Side-chain preferences for a minibinder against a molybdopterin oxidoreductase

The target is a molybdopterin oxidoreductase from Tissierellia, and the sequence used here may represent a single domain of it. Its site combines strands bearing threonine, serine and nonpolar side chains with a helical face rich in methionine and leucine. Arginines and lysines add positive charge around these surfaces.

Target sequence: MGRLEKICILCPIGCNLIIEKDPTSKEGYKVSGNRCNRGFQYAIKEMTNPTRVLTSTVRIKGFSNSMLPVRTDVGIPKNKMLQIMDEIRYLEIETPINAGDIIAKNICNTNANLIATKSIG

Starting binder sequence: SAKREFLIIEEIMYVLNVAIDVKTKEEAEKIVKDVVSIVKENLSKDAREVFIEVVSFQIESLKNDPEFKIAVDMLRNLIERVKKL

Modelled complex:
Amino acid sequence: MGRLEKICILCPIGCNLIIEKDPTSKEGYKVSGNRCNRGFQYAIKEMTNPTRVLTSTVRIKGFSNSMLPVRTDVGIPKNKMLQIMDEIRYLEIETPINAGDIIAKNICNTNANLIATKSIG
Amino acid sequence: SAKREFLIIEEIMYVLNVAIDVKTKEEAEKIVKDVVSIVKENLSKDAREVFIEVVSFQIESLKNDPEFKIAVDMLRNLIERVKKL
Repeated sequence: MGRLEKICILCPIGCNLIIEKDPTSKEGYKVSGNRCNRGFQYAIKEMTNPTRVLTSTVRIKGFSNSMLPVRTDVGIPKNKMLQIMDEIRYLEIETPINAGDIIAKNICNTNANLIATKSIG
Repeated sequence: SAKREFLIIEEIMYVLNVAIDVKTKEEAEKIVKDVVSIVKENLSKDAREVFIEVVSFQIESLKNDPEFKIAVDMLRNLIERVKKL
């Protein structure tokens, strides 16, 4: 897919933006349909900030009733963050656990694994 | 209870994982103030220690990206204030 369409939400005009990859431009993208520079910058931001590492906790089963700090091993799409947080709520792990151990593989089909950030014996 | 504290931390992390896009120091201070209030009213000392550790790893994932400098400063301020509770 060589182009993407988005609606600019920065003002009531609601410009229909068309975004195409352009390696010759400084920003790496060609944007059309914007009526002002803010629409251009909005489009560039949406294309250049798509992933983040998610940090959270999971429950520990058994005697401790405590929680384990976890993170994704790579960035996940920003638009999947809520879905992933909802799944994390239902996970439980058993001790012992070592930092780096995979808690959940390929969480929400993101190719990211949820991993322990701390060892608990 | 431990289950209640887990759910509170999860709700806070929901907010923080979204709020990395904070654009001004004023927005950041409001977030810190609201989160510190929730932590003070709802989390035990042990739960606060886990929360600090989670937020510390969040900082580590962001600290080398200048785009997120305001967010990193926000998260550091948050940790400092939680430690003083």

The 85-residue binder meets the site mainly through its first and third helices. The first spans the target's strands and its helical residues Met81, Leu82, Met85 and Arg89, while the third lies near target Thr55, Pro69 and Thr117. Every structure and every effect on binding described here comes from computation, not from experiment. Each trial modifies the running best, which is initially the starting design.

Trial 1 makes the mutation F68E in a binder loop, and predicted affinity is essentially unchanged. Binder Phe68 rests against target Arg52, and glutamate replaces that contact with a salt bridge. Binder Phe57 and Leu62 also pick up contacts with target Arg71 and Arg52, respectively. The two arrangements appear comparable, and the starting design remains the running best.

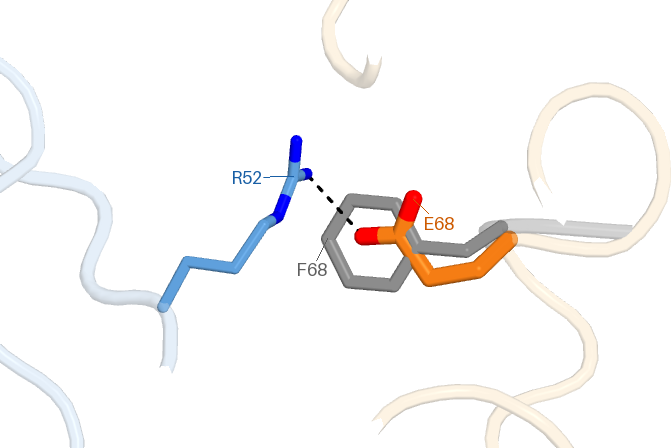
F68E beside target Arg52, with the old binder laid onto the new pose, the old side chain gray, the new one orange and the target residue blue. The close-ups each come from a single predicted structure, whose polar contacts are dashed; a bond that most other predictions lack is treated as absent in the text.

Trial 2 introduces V50H in the third helix, and the variant is predicted to bind far better. Valine touches only target Met67. Histidine keeps that contact, extends to target Leu68 and Pro69, and forms a hydrogen bond with Thr57. A flat ring with polar nitrogens plausibly suits this patch, where nonpolar surface adjoins a polar group. Other contacts shift too, including the loss of a hydrogen bond from binder Glu10 to Thr57. V50H is carried forward.

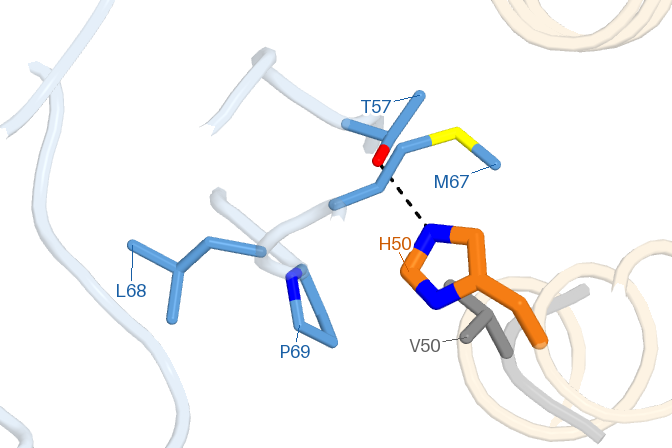
V50H with target Thr57, Met67, Leu68 and Pro69.

Trial 3 places N17F in the first helix and ranks far lower. Binder Asn17 sits against target Leu54 and Met81 while hydrogen bonding to the backbone of Thr55. Phenylalanine cannot make that bond and needs much more room. Either could matter, but the variant has no reliable modelled placement from which to read new contacts. Asn17 stays.

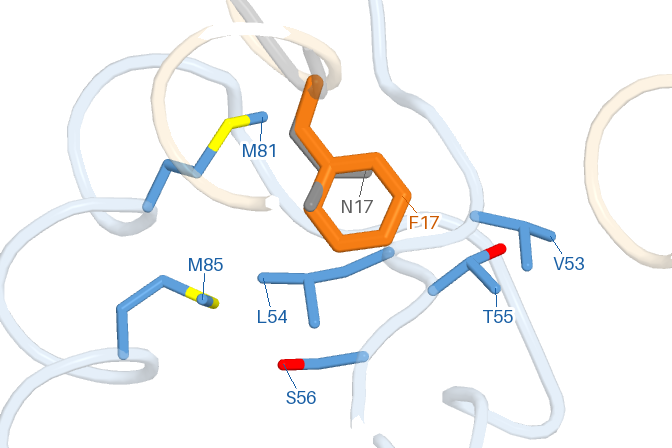
N17F laid onto the earlier design's pose, near target Leu54, Thr55, Met81 and Met85.

In trial 4, the first-helix mutation F6L is predicted to be severely damaging. Binder Phe6 nestles among target Thr57, Val58, Arg59, Met67 and Arg89, touching both strands and helix. With leucine, the binder's position on the target becomes uncertain. Hydrophobic character alone is apparently insufficient here, and Phe6 is retained.

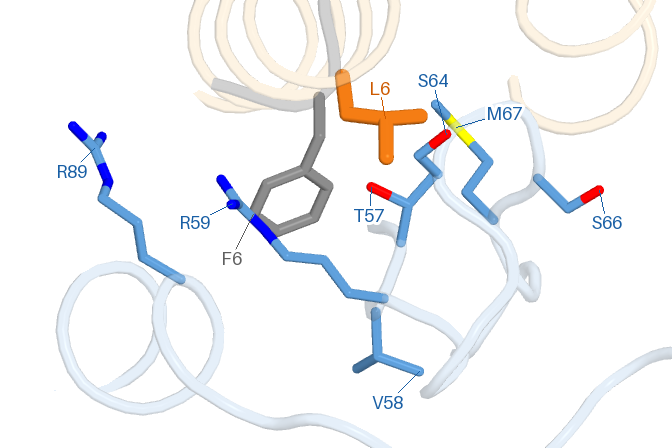
F6L among target Thr57, Val58, Arg59, Met67 and Arg89.

Trial 5 combines Q58L in the third helix with E67Q and F68D in the loop, and predicted affinity is higher. Binder Leu58 contacts target Thr55 as glutamine did, but offers a wholly nonpolar side chain that may suit the threonine's methyl group. Binder Asp68 forms a salt bridge with target Arg52, whereas Phe68 has no lasting contact in the running best. Binder position 67 has no steady partner before or after. The gain cannot be assigned to any one mutation, and all three are carried forward.

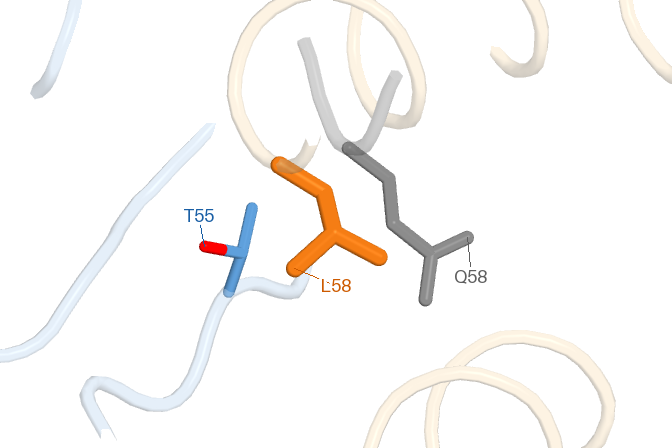
Q58L next to target Thr55.

With F6E in trial 6, the design is predicted to bind far worse. A negative charge might seem a match for target Arg59 and Arg89, but the ring it replaces also covers Val58 and Met67. No dependable arrangement of the complex emerges. Losing the ring and placing a charge against nonpolar surface are likely costs, and the mutation is dropped.

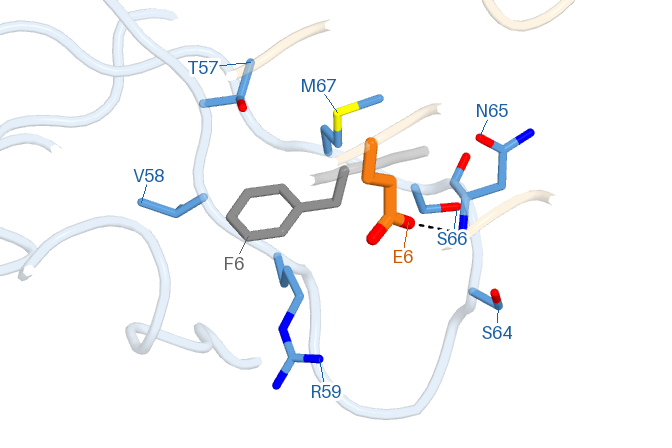
F6E near target Thr57, Val58, Arg59 and Met67.

Trial 7 makes V54A in the third helix, which is predicted to be tolerated, with no clear gain. Valine lies against target Ser56 and Pro69, while alanine only grazes Thr55 and Thr57. Meanwhile, binder Glu10 trades its interactions with target Arg89 for hydrogen bonds to Ser56 and the Thr57 backbone. Either the valine contributes little or this rearrangement compensates. The running best keeps Val54.

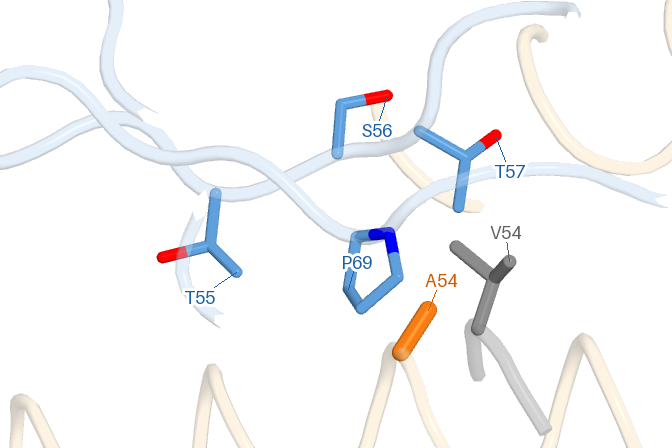
V54A with target Thr55, Ser56, Thr57 and Pro69.

Trial 8 reverses a charge early in the first helix with K3E and ranks about the same. Binder Lys3 lies against target Arg59 despite their like charges, and glutamate turns the pairing into a salt bridge. The contacts do not explain the lack of benefit, although salt bridges exposed to water often contribute little. Lys3 remains.

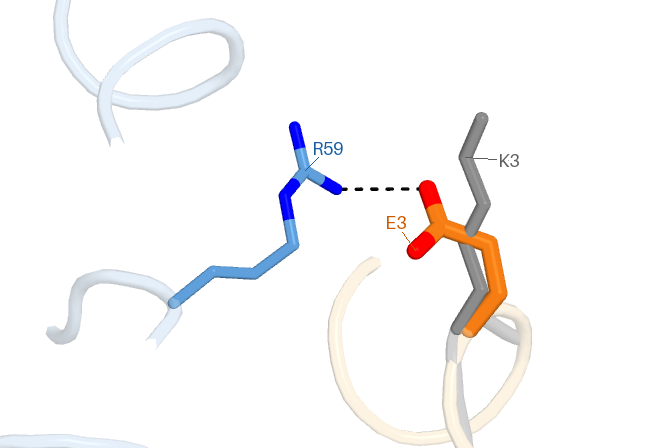
K3E beside target Arg59.

Trial 9 joins Y14M and N17L in the first helix to F57Y in the third, and predicted affinity is lower. Binder Met14 keeps target Leu82 and Met85 as neighbours but loses Met81. Binder Leu17 touches target Leu54, Met81 and Met85 but gives up the hydrogen bond to the Thr55 backbone. Binder Tyr57 preserves contact with target Pro69 and Thr117. The missing bond is a plausible cost, though the trial does not isolate it, and none of the mutations is kept.

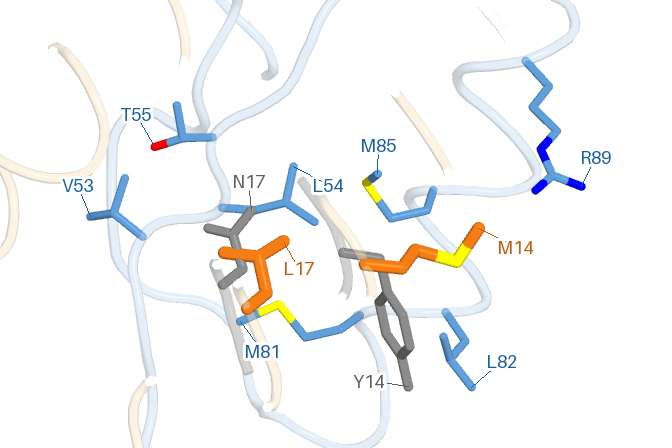
N17L and Y14M with target Leu54, Thr55, Met81, Leu82 and Met85.

Trial 10 applies H50V in the third helix with the loop mutations K63E and D68F, and the variant ranks far lower. It cannot be placed on the target with confidence. The changes remove the histidine that bonds to target Thr57 and the aspartate that pairs with target Arg52, while binder Lys63 has no steady contact to lose. Trial 2 suggests that losing His50 matters, but the other mutations may contribute. The running best stands.

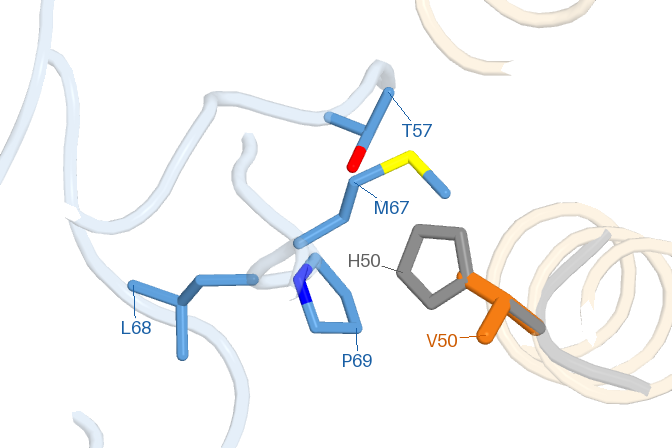
H50V laid onto the earlier design's pose, with target Thr57, Met67, Leu68 and Pro69.

In trial 11, F6W in the first helix, L62F in the third and Q67I in the loop are together predicted to be strongly damaging. Binder Trp6 gains a hydrogen bond to target Thr57 but loses contact with Val58, and binder Glu10 shifts from target Arg89 to Ser56 and Thr57. Binder Phe62 meets target Arg52 more fully than leucine did, while Ile67 has no regular partner. The larger ring at position 6 may fit poorly, although its effect is not isolated. All three are discarded.

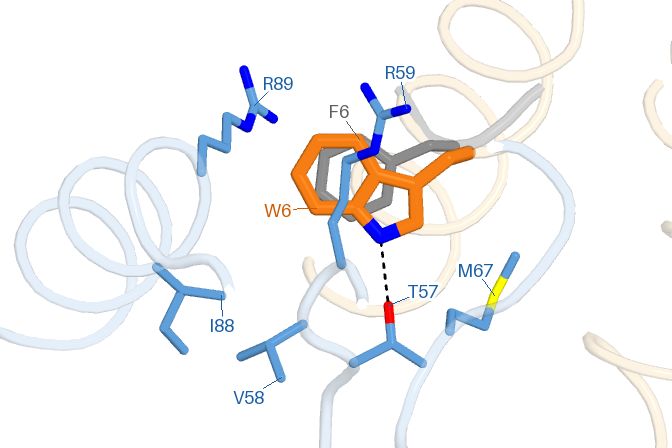
F6W with the old binder laid onto the new pose, near target Thr57, Val58, Arg59, Met67 and Arg89.

Trial 12 shortens a first-helix side chain with E10D, and predicted affinity is much lower. Binder Glu10 lies along target Met85 and Arg89, forming a salt bridge with the arginine and a hydrogen bond to its backbone. Aspartate retains only the salt bridge. Binder His50 also loses its hold on target Thr57, and binder Met13 leaves target Ser56. Charge pairing alone seems unable to keep this region seated, and E10D is set aside.

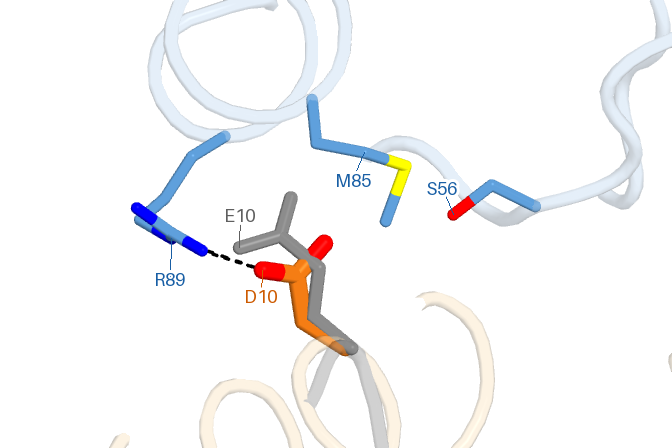
E10D with the old binder laid onto the new pose, beside target Ser56, Met85 and Arg89.

Trial 13 makes F6Y, M13S and I20Q along the first helix, and the design is predicted to bind much worse. In the running best, Phe6 occupies the patch around target Val58, Met13 touches target Ser56, and Ile20 leans on target Arg52. Each replacement is more polar, which may weaken the helix's nonpolar face. The variant's placement is too uncertain to show new contacts, no single mutation can be blamed, and none is retained.

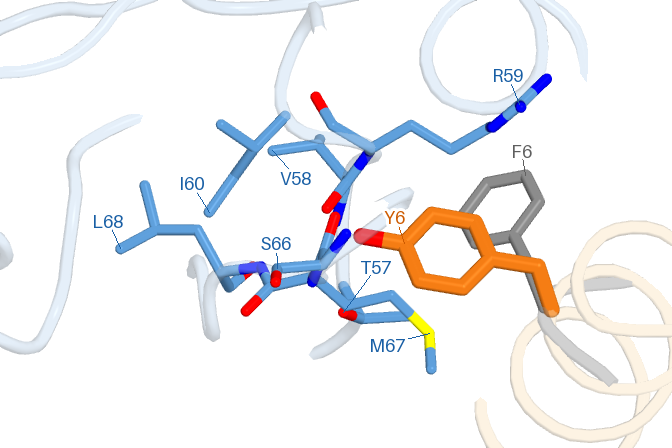
F6Y laid onto the earlier design's pose, among target Thr57, Val58, Arg59 and Met67.

Trial 14 tests N17T in the first helix and ranks far lower. Threonine still touches target Met81 but loses Leu54 and the hydrogen bond to the Thr55 backbone. Binder Lys3 also loses contact with target Arg59. Threonine is polar, yet probably lacks the reach and geometry of asparagine's amide. A need for that amide would also fit the phenylalanine and leucine variants, and Asn17 stays.

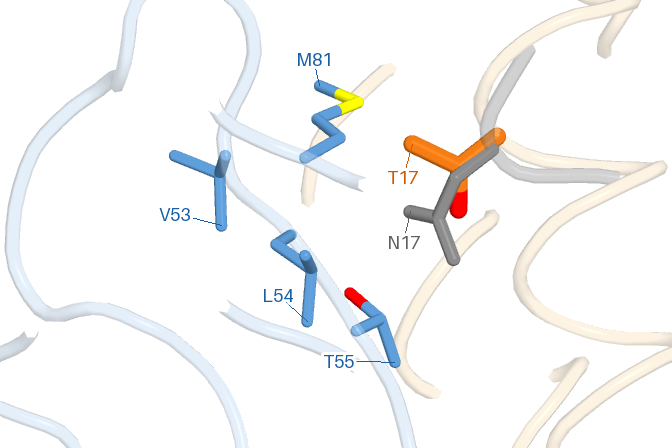
N17T with target Val53, Leu54, Thr55 and Met81.

In trial 15, the first-helix mutation E10L is predicted to be advantageous. Leucine gives up the salt bridge and backbone hydrogen bond to target Arg89, but still lies against that residue and Met85 and adds contact with Thr57. This position appears to reward nonpolar contact. Leucine offers plenty, glutamate offers some through its methylene groups, and aspartate offers least, matching their ranking. E10L joins the running best.

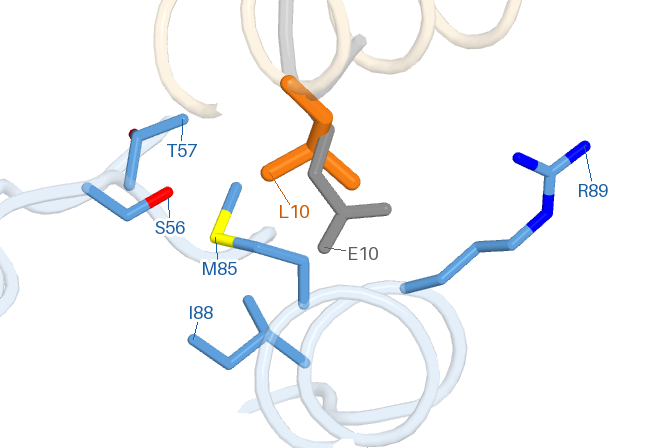
E10L among target Ser56, Thr57, Met85, Ile88 and Arg89.

Trial 16 makes K3E in the design that now carries Leu10, and predicted affinity holds level. As in trial 8, a like-charge approach to target Arg59 becomes a salt bridge. Agreement across both backgrounds suggests that the charge at binder position 3 matters little. The mutation is not carried forward.

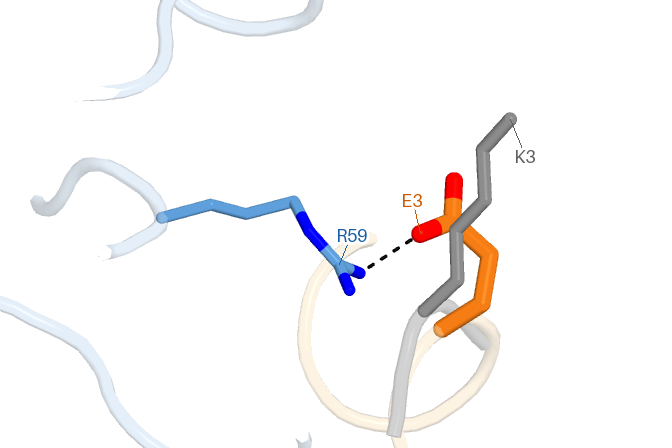
K3E next to target Arg59.

Trial 17 restores the starting loop residue with Q67E and ranks about equally. Binder Gln67 touches target Leu4 in the running best, whereas glutamate makes no persistent contact. That interaction therefore seems dispensable, which also hints that E67Q contributes little in trial 5. The running best is unchanged.

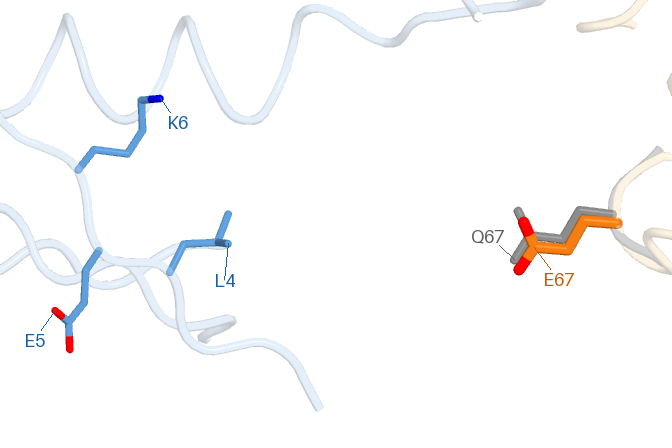
Q67E near target Leu4, Glu5 and Lys6.

The best design overall carries E10L, V50H, Q58L, E67Q and F68D. It is predicted to bind far better than the starting design, and its interface is modelled with confidence.

Final binder sequence: SAKREFLIILEIMYVLNVAIDVKTKEEAEKIVKDVVSIVKENLSKDAREHFIEVVSFLIESLKNDPQDKIAVDMLRNLIERVKKL

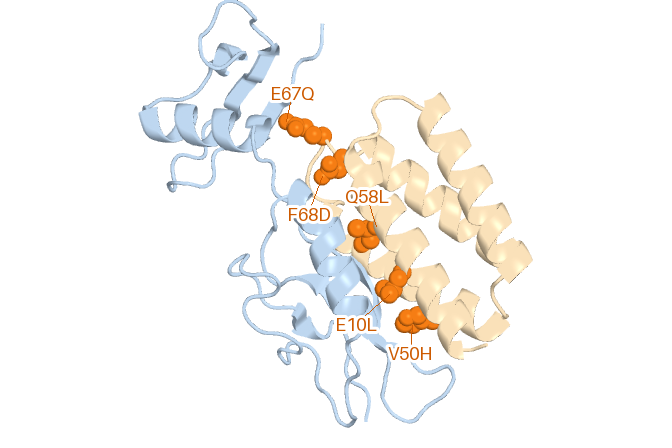
The whole final complex, with the target pale blue, the binder pale orange and side chains that differ from the start shown as orange spheres.

For this target, the predictions favor an interface carried by binder positions 6, 10, 17 and 50. They prefer phenylalanine at 6 against target Val58 and Met67, and nonpolar leucine at 10 among target Thr57, Met85 and Arg89. Asparagine at 17 supplies a hydrogen bond to the target's Thr55 backbone, and histidine at 50 bonds to target Thr57 while covering Met67 through Pro69. Binder Leu58 and Asp68 are supported only as part of a group. Binder Asp21 pairs with target Arg52 and Lys78, and binder Glu53 with target Lys118, but their importance is untested. Binder positions 3, 54 and 67 tolerate the single substitutions tried.

The predictions argue against replacing the ring at binder position 6 with an aliphatic or charged side chain and, less certainly, against enlarging it. They also disfavor aspartate at 10, loss of the amide at 17 and valine at 50. Despite the site's many positive charges, the single mutations that add a salt bridge bring no clear predicted gain, so close nonpolar fit and well-placed hydrogen bonds appear to matter more.